The target is a PsiF repeat-containing protein from Bradyrhizobium, whose residues are written without a prefix: MTLDEVVDTINKQKSCESAMKVFQDCQLTASGDVQLGAAVEKKCEADFMPGLNTAQQQAYKREMRVCDQKYRNKSGTMYLSFAAFCRAEVAQRYSQRALKAAGPKAR

The starting antibody Fv has heavy (H:) and light (L:) chains, each numbered sequentially: VH: QITLKESGPTLVKPTQTLTLTCTFSGFSLNTKAISVSWIRQPPGKALEWLASIFWEDEKVNNPSLKSRLTVTKDTSKNQVVLTMTNMDPVDTATYYCARRSFLGLQPEDVHVWGQGTLVTVSS VL: DIQMTQSPSSLSTSVGDRVTITCRASQGIYLDLAWYQQKPGKAPKLLIYAADILASGVASRFSGSGSGTDFTFTISSLQPEDVATYFCQQYDSFSFTFGQGTKLEIK

Modelled complex:
């Protein structure tokens, strides 16, 4: 599959979790992971971004920036992949919290 | 389901080289965003990370032990091998291998540990 | 290297009591913190990851909170089967460090 085809597949997923699985299972190069991660981020953000106030949005952006800086001193293309996965995981955590808050109470 | 199991000698003499094998199933080392790590625990003491190997063949060793450690993988056998040189009685510990996912997709897949193997270093 | 300072080192309390254990990281680790339970002769069991996400099959009386450098693990109502050593683990970088552990006993 091409990068564009995998991005399309991620965009068609019905959930943040299924989009993350497509991202993890993809065998494209590390440089492609930046685009795949961005697609997953957008998918997951739909679950929570409308519910965040300005302060919460700034907190989210700060967590994303941390991912980019966490690996910037590492050499090679693998650091791009790790940063992309780090960002996608932040988005997933926010999505999971939003879905838990909107769903039935924990038993 | 993901499983890991440690194997190797349970008794090693001082100065000898320890070789431990982690055999696993339910995942491939080529799966993105995963690593396999070696961790040890001396009796009654805290856990200590030794080394990790990643899906893109990148390896990271604990700096305090770096010159003593070698980690290799055999994807075809689903194995990761730890080699630790110049063993000493202070290295007596239970040695674990563990799998980590960097994505946190499923709780049971985030950190999965083997059962551990006790290695005693004694004359 | 990121040091994890855990307190208390031991704790003795009664069934039904609330238990609180803390971990402090020597530098910011955001949400990349896990809590484990370890019983004698057994491998560590993951209870909580990403600071506050309960692992599958873990009882709801266990919870975690915190971000950055200060993290808290709570058992809302201690049960007899909860006698174990508990410890935190940072996984913010490609190295891991662990807290020294808290031995939990019942009076």
């Amino acid at each position: 599959m091409t990068l564009d085809e995998v991005v399309d597949t991620i965009n068609k997923q019905k959930s943040c979790e299924s989009a993350m699985k497509v991202f993890q299972d993809c065998q494209l190069t590390a440089s492609g992971d930046v685009q795949l991660g961005a697609a997953v981020e957008k998918k997951c953000e739909a679950d929570f971004m409308p519910g965040l106030n300005t302060a919460q949005q700034q907190a989210y952006k700060r967590e994303m920036r941390v991912c980019d800086q966490k690996y910037r001193n590492k050499s090679g293309t693998m650091y791009l992949s790790f940063a992309a996965f780090c960002r996608a995981e932040v988005a997933q955590r926010y999505s999971q919290r939003a879905l838990k808050a909107a769903g039935p109470k924990a038993r | 389901q993901i499983t890991l199991k440690e194997s190797g000698p349970t008794l090693v003499k001082p100065t000898q080289t320890l070789t431990l094998t982690c055999t696993f199933s339910g995942f491939s080392l080529n799966t993105k965003a995963i690593s396999v790590s070696w961790i040890r625990q001396p009796p009654g003491k805290a856990l200590e990370w030794l080394a990790s190997i990643f899906w893109e063949d990148e390896k990271v060793n604990n700096p305090s032990l770096k010159s003593r450690l070698t980690v290799t993988k055999d994807t075809s056998k689903n194995q990761v091998v730890l080699t630790m040189t110049n063993m000493d009685p202070v290295d007596t510990a239970t040695y674990y291998c563990a799998r980590r996912s960097f994505l946190g997709l499923q709780p049971e897949d985030v950190h999965v540990w083997g059962q551990g193997t006790l290695v005693t270093v004694s004359s | 290297d990121i040091q994890m300072t855990q307190s208390p080192s031991s704790l003795s309390t009664s069934v039904g009591d609330r238990v609180t254990i803390t971990c402090r990281a020597s530098q910011g680790i955001y949400l990349d913190l896990a809590w484990y339970q370890q019983k004698p002769g057994k491998a560590p069991k993951l209870l909580i990851y990403a600071a506050d996400i309960l692992a599958s099959g873990v009882a709801s009386r266990f919870s975690g909170s915190g971000s950055g450098t200060d993290f808290t693990f709570t058992i809302s109502s201690l049960q007899p089967e909860d006698v174990a050593t508990y410890f935190c683990q940072q996984y913010d970088s490609f190295s891991f460090t662990f807290g020294q552990g808290t031995k939990l006993e019942i009076k």

All structures and binding effects described here come from computation rather than from measurement.

Binding to the target under H:p.Gly104Val is predicted to improve. The starting design has no reliable placement on the target, whereas this design settles with H:Val104, in CDR-H3, resting against the helical Glu89 and hydrogen-bonding to it through the binder's backbone. Valine is less flexible than glycine and may hold the loop in a shape suited to that bond. The swap is carried forward.

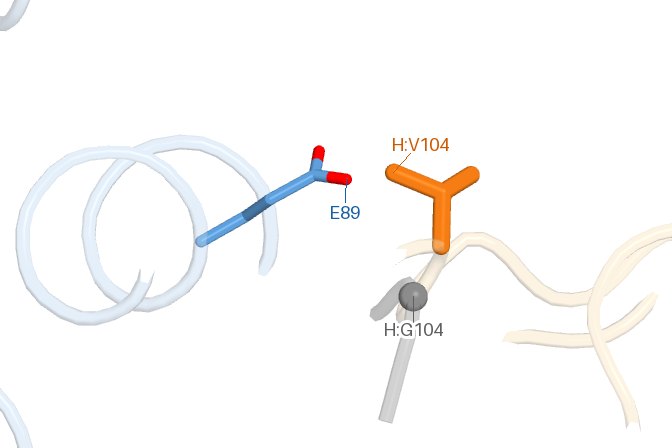
H:p.Gly104Val beside Glu89, with the old side chain in gray, the new one in orange and the target's residues in blue. Only one of the repeated predictions is pictured each time, with dashes for its possible hydrogen bonds; some don't hold up in repeat predictions, and the text doesn't count them.

For H:p.Ala33Asp together with H:p.Leu105Asn, the computed verdict is strongly unfavorable. In the best design so far, H:Ala33 of CDR-H1 touches Phe85, and H:Leu105 of CDR-H3 lies along Glu89, Gln92, Arg93 and Gln96. The variant cannot be placed with confidence. Both swaps put polar groups where nonpolar ones were packed, so either could be responsible, and neither is kept.

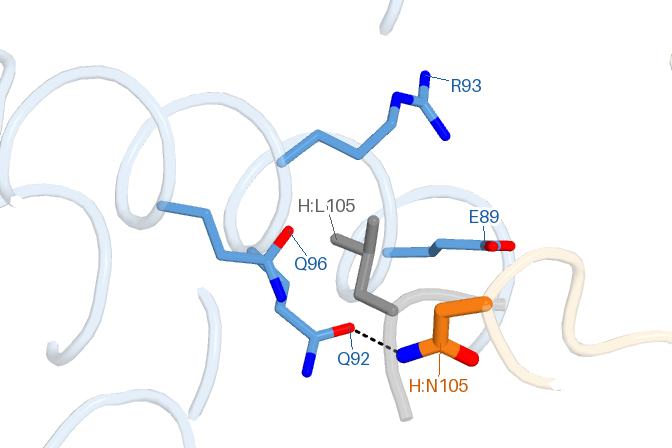
H:p.Leu105Asn with the target's Glu89, Gln92, Arg93 and Gln96.

Introduced into the binder, H:p.Lys32Ala and H:p.Val104Pro give a predicted affinity that is severely compromised. H:Lys32 of CDR-H1 forms a salt bridge with Asp33, leans on Phe85 and hydrogen-bonds to Gln24 and the Leu28 backbone. Alanine has neither its reach nor its charge, while proline lacks the amide hydrogen for the bond to Glu89. Either loss might explain why no dependable complex remains, and the pair is dropped.

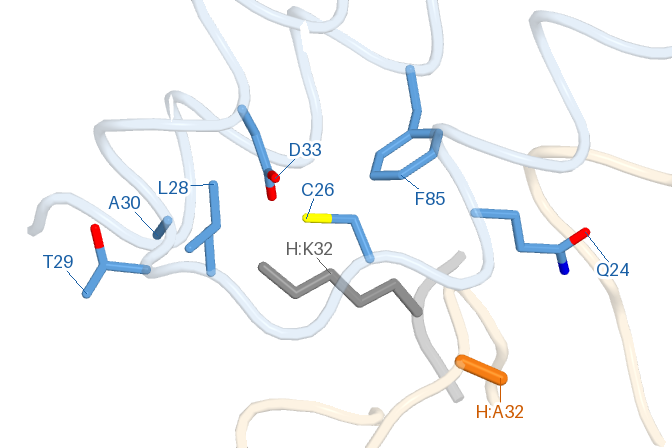
H:p.Lys32Ala laid onto the earlier design's pose, near the target's Gln24, Leu28, Asp33 and Phe85.

Under H:p.Leu103Tyr, modelled binding is greatly impaired. The CDR-H3 leucine sits against Gln24 and Phe85, and with tyrosine the binder loses its defined position. A rigid, hydroxyl-bearing ring probably fits poorly where the smaller aliphatic side chain lies. Leucine stays.

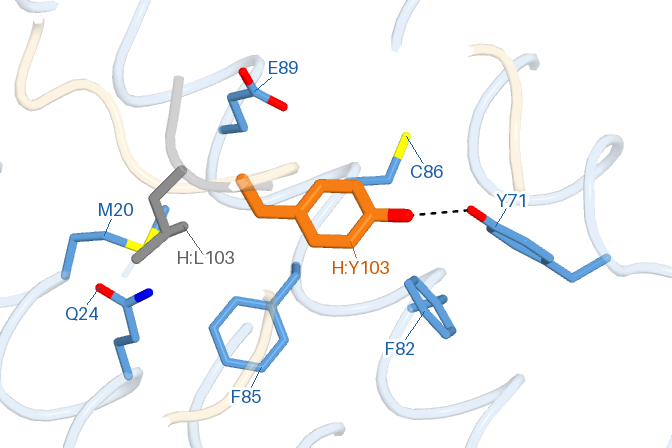
H:p.Leu103Tyr among target residues including Gln24, Phe82, Phe85 and Glu89.

Looking at H:p.Gln106Tyr with L:p.Phe94Ile, the predicted verdict is strongly favorable. H:Gln106 in CDR-H3 has no persistent partner, whereas tyrosine hydrogen-bonds to Glu17, Gln92 and Gln96. In CDR-L3, isoleucine gives up the phenylalanine's contact with Tyr71 but remains against Tyr79 and Phe82. Elsewhere, H:Lys32 gains packing with Gln24 and Cys26, and H:Glu56 bonds to the Ala30 backbone. The new polar bonds or the smaller light-chain residue could each help seat the binder. Both swaps enter the best design so far.

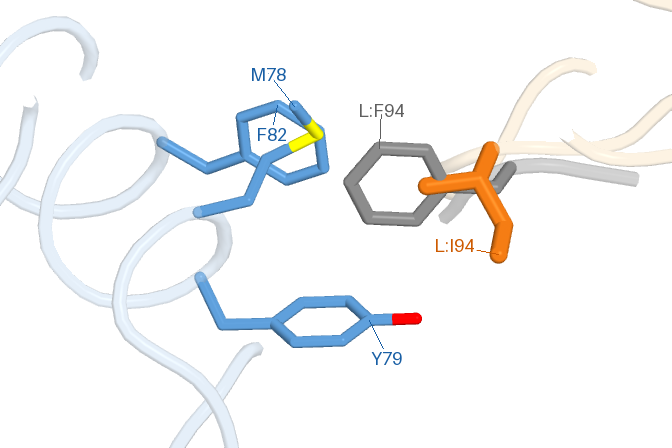
L:p.Phe94Ile with the target's Met78, Tyr79 and Phe82, the old binder being laid onto the new pose.

Once introduced, H:p.Leu103Lys leaves the expected affinity badly compromised. The leucine now lies against Phe85 and Glu89, and although lysine might seem a natural partner for that glutamate, no convincing pose emerges. Together with the tyrosine result, this suggests a site suited to a compact nonpolar residue. The swap is discarded.

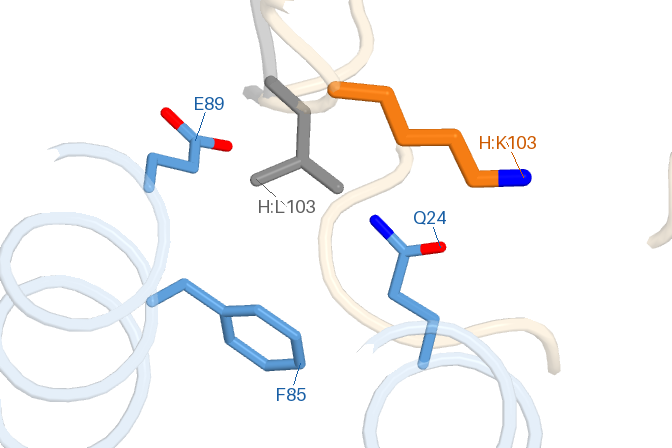
H:p.Leu103Lys with the target's Gln24, Phe85 and Glu89.

Binding under H:p.Glu56Asn and L:p.Ser93Asp is predicted to be heavily impaired. H:Glu56 of CDR-H2 lies against Thr29 and Ala30 and bonds to the latter's backbone; the shorter asparagine only grazes Ala30 and Met78. In CDR-L3, aspartate replaces the serine's hydrogen bond to Lys74 with a salt bridge and also bonds to Tyr79, while H:Leu103 regains Gln24. The loss at Ala30 may outweigh these gains, or burying the aspartate may itself be costly. Neither swap is retained.

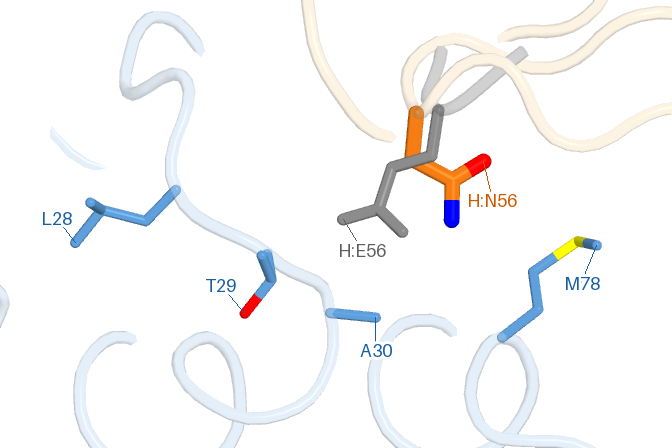
H:p.Glu56Asn with the target's Leu28, Thr29, Ala30 and Met78.

For H:p.Thr31Glu, the computed verdict is unfavorable. The CDR-H1 threonine rests on Gln24, but glutamate merely brushes Gln24 and Asp25. Although H:Asn30 gains a backbone hydrogen bond to Gln27, H:Lys32 loses Cys26, and H:Glu56 comes close to the similarly charged Asp33. Extra negative charge plausibly suits this acidic neighborhood poorly, and threonine remains.

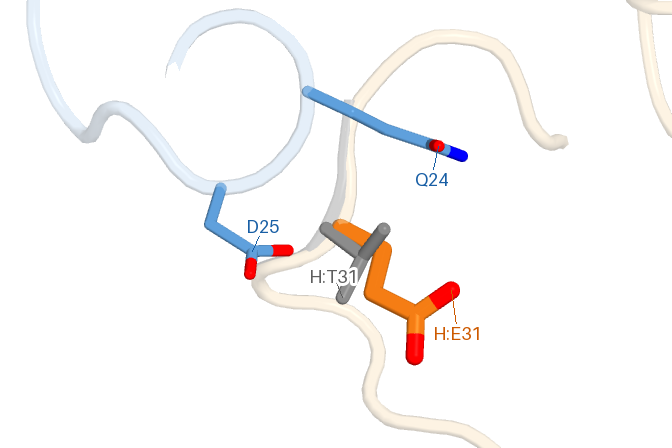
H:p.Thr31Glu with the target's Gln24 and Asp25.

Introduced together, H:p.His111Phe and L:p.Ser93Gln give an improved predicted affinity. Neither residue at H:111, in CDR-H3, contacts the target consistently. At L:93, the longer glutamine preserves the serine's bond to Lys74, reaches the Lys70 backbone and lies against Tyr71 and Tyr79. Meanwhile, H:Tyr106 exchanges its bonds to Glu17 and Gln92 for packing against Gln24. Glutamine offers the more visible explanation, but an indirect contribution from phenylalanine cannot be excluded. Both swaps are carried forward.

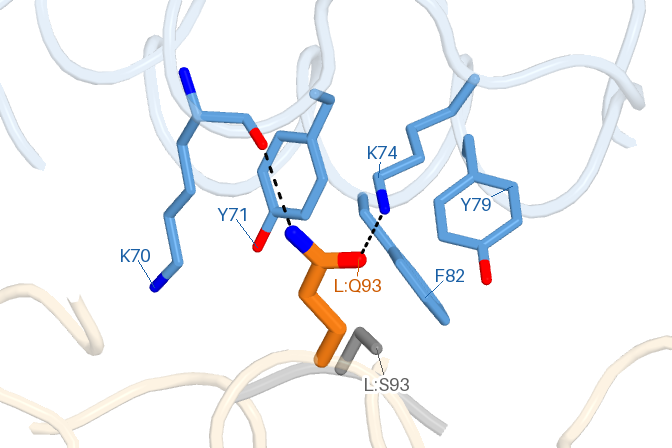
L:p.Ser93Gln with the target's Lys70, Tyr71, Lys74, Tyr79 and Phe82.

Modelled binding under H:p.Val104Pro and L:p.Asp92Arg is sharply impaired. Proline forfeits the valine's backbone bond to Glu89 and only skims the target. In CDR-L3, the aspartate makes marginal contact with Lys70, whereas arginine presses a positive charge against it. The binder shifts, gaining contacts with Phe23, Cys26 and Ser81 but losing the packing of H:Thr31 and the backbone bonds of H:Lys32 at Gln24. Both the missing donor and the repulsion may contribute, and the pair is set aside.

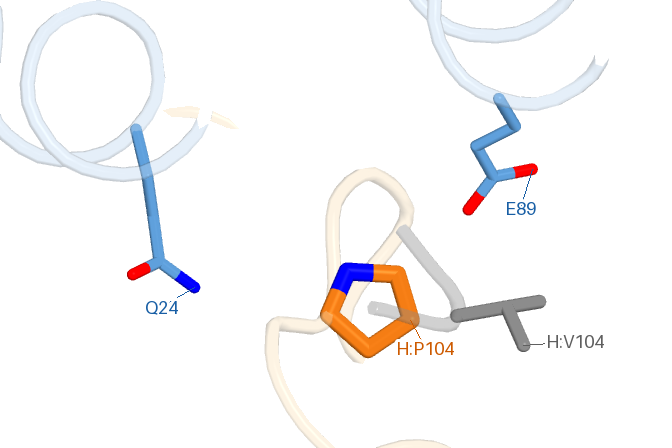
H:p.Val104Pro with the target's Gln24 and Glu89, the old binder being laid onto the new pose.

Placed in the binder, L:p.Tyr30Glu gives a computed affinity that is severely compromised. The CDR-L1 tyrosine covers Val66 and Lys70, while glutamate scarcely reaches Val66 and forms no salt bridge with the lysine. H:Tyr106 also trades its packing against Gln24 for a bond to Glu17. The ring's broad surface appears more useful on this helix than a complementary charge, and tyrosine is kept.

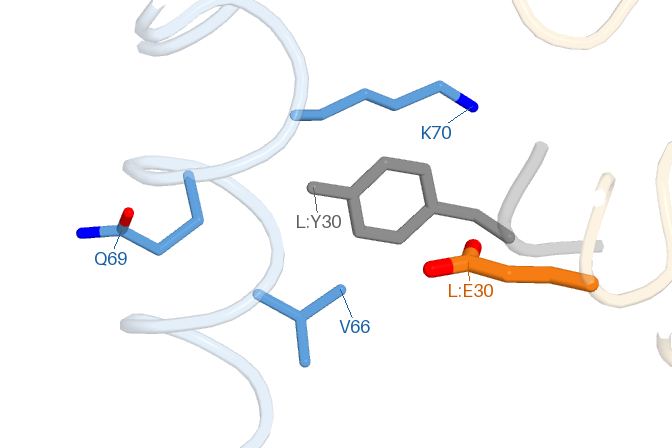
L:p.Tyr30Glu with the target's Val66, Gln69 and Lys70.

Looking at H:p.Leu105Asp, the predicted verdict is unfavorable. Leucine spans Glu89, Gln92 and Arg93 and offers a backbone bond to Glu89; aspartate holds no lasting contact. H:Val104 moves its backbone bond from Glu89 to Gln92 and settles against Gln92 and Gln96, while H:Phe102 and H:Tyr106 lose packing with Phe82 and Gln24, respectively. Although polar, this helix face probably presents the aliphatic stems of its side chains, which would suit leucine. The swap is not adopted.

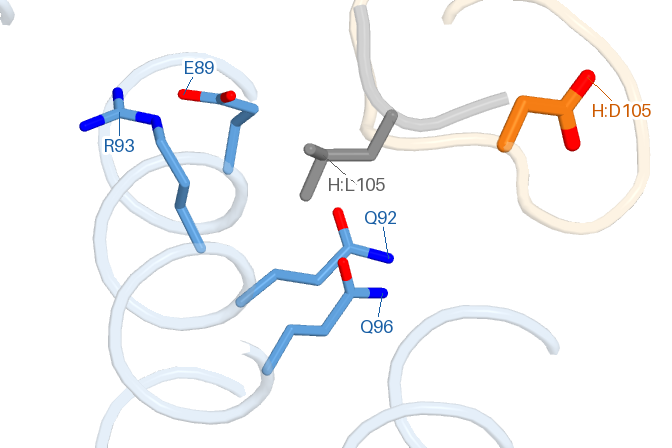
H:p.Leu105Asp with the target's Glu89, Gln92, Arg93 and Gln96.

Binding under H:p.Phe102Tyr is expected to be impaired. Either ring at this CDR-H3 position meets Phe82, but with tyrosine present, L:Ile94 loses its own contact with that residue. The added hydroxyl may disturb a closely fitted nonpolar cluster shared by the two chains. Phenylalanine stays.

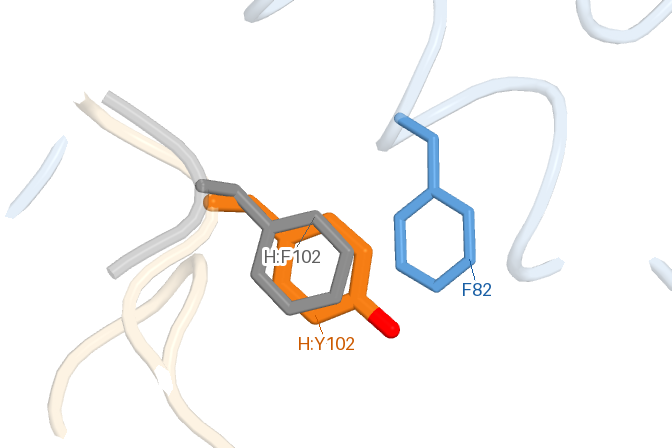
H:p.Phe102Tyr with the target's Phe82.

Introduced into the best design so far, H:p.Tyr106Gln gives an improved modelled affinity. Tyrosine both hydrogen-bonds to Gln24 and lies against it, whereas the restored glutamine keeps only the bond, so the contacts do not explain the gain. The result hints that L:Ile94 drove the earlier joint improvement, although the surrounding sequence has since changed. Glutamine is carried forward.

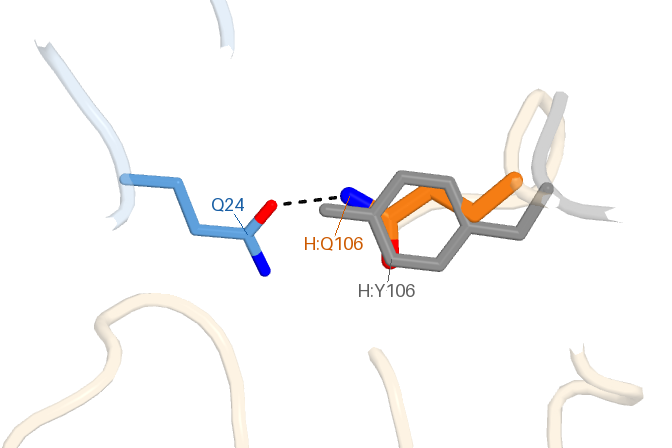
H:p.Tyr106Gln with the target's Gln24.

For H:p.Val60Phe with L:p.Asp92Thr, the computed verdict is strongly unfavorable. The CDR-H2 valine has no regular target partner, while phenylalanine reaches Met78; threonine at L:92, like aspartate, hardly meets Lys70. H:Phe102 gains Phe85 and H:Leu103 gains Met20 and Phe23, but H:Lys32 loses its packing and backbone bonds at Gln24. The larger ring may tilt the binder away from that anchor, although the swaps are not tested separately. Neither is kept.

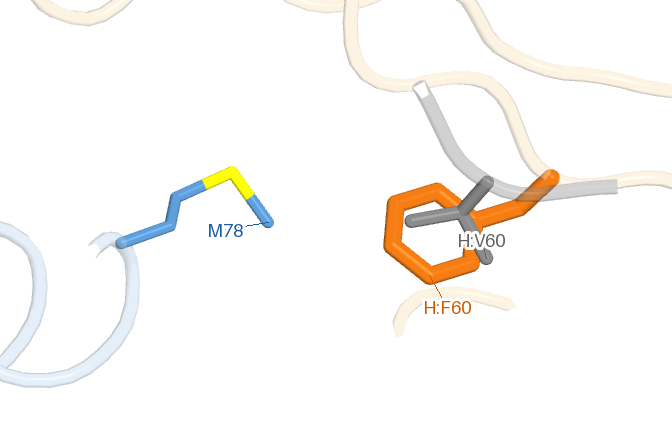
H:p.Val60Phe with the target's Met78.

The best design overall carries H:p.Gly104Val, H:p.His111Phe, L:p.Ser93Gln and L:p.Phe94Ile. It has a confidently modelled interface and is predicted to bind far better than the start. Its sequence is: VH: QITLKESGPTLVKPTQTLTLTCTFSGFSLNTKAISVSWIRQPPGKALEWLASIFWEDEKVNNPSLKSRLTVTKDTSKNQVVLTMTNMDPVDTATYYCARRSFLVLQPEDVFVWGQGTLVTVSS VL: DIQMTQSPSSLSTSVGDRVTITCRASQGIYLDLAWYQQKPGKAPKLLIYAADILASGVASRFSGSGSGTDFTFTISSLQPEDVATYFCQQYDQISFTFGQGTKLEIK

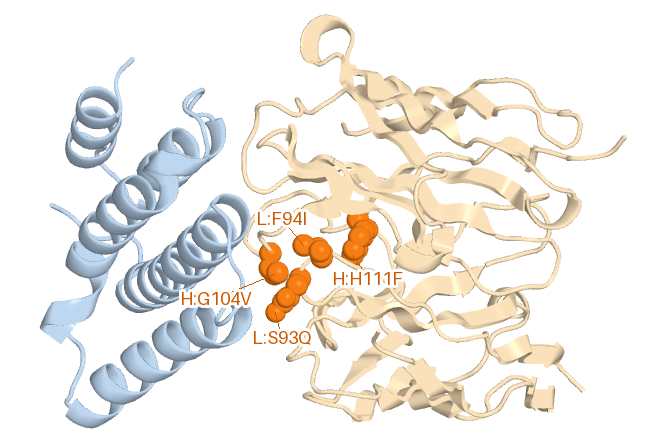
The whole final complex, with the target in pale blue, the binder in pale orange and the side chains that differ from the start as orange spheres.

The predictions favor a binder that covers the target's Met78, Tyr79, Phe82 and Phe85 with nonpolar side chains: aromatic at H:54, H:55 and H:102, aliphatic at H:103 and L:94, and small at H:33. Beside this patch, H:Val104 and H:Leu105 present their backbones to Glu89, with the leucine lying along the helix. On one flank, H:Thr31 and H:Gln106 meet Gln24, H:Lys32 links Gln24, Leu28 and Asp33, and H:Glu56 reaches the Ala30 backbone. On the other, Lys70 is met by an aromatic ring at L:30, a salt bridge from L:Asp32 and a long, neutral polar residue at L:93.

The predictions disfavor tyrosine or lysine at H:103, an added hydroxyl at H:102, and acidic replacements for the packing residues at H:31, H:105 and L:30. Proline at H:104, arginine at L:92 and phenylalanine at H:60 are also suspect, although each appears only in paired swaps. Designs that add contacts elsewhere while giving up the backbone bonds to Gln24 or Glu89 are consistently predicted to bind less well.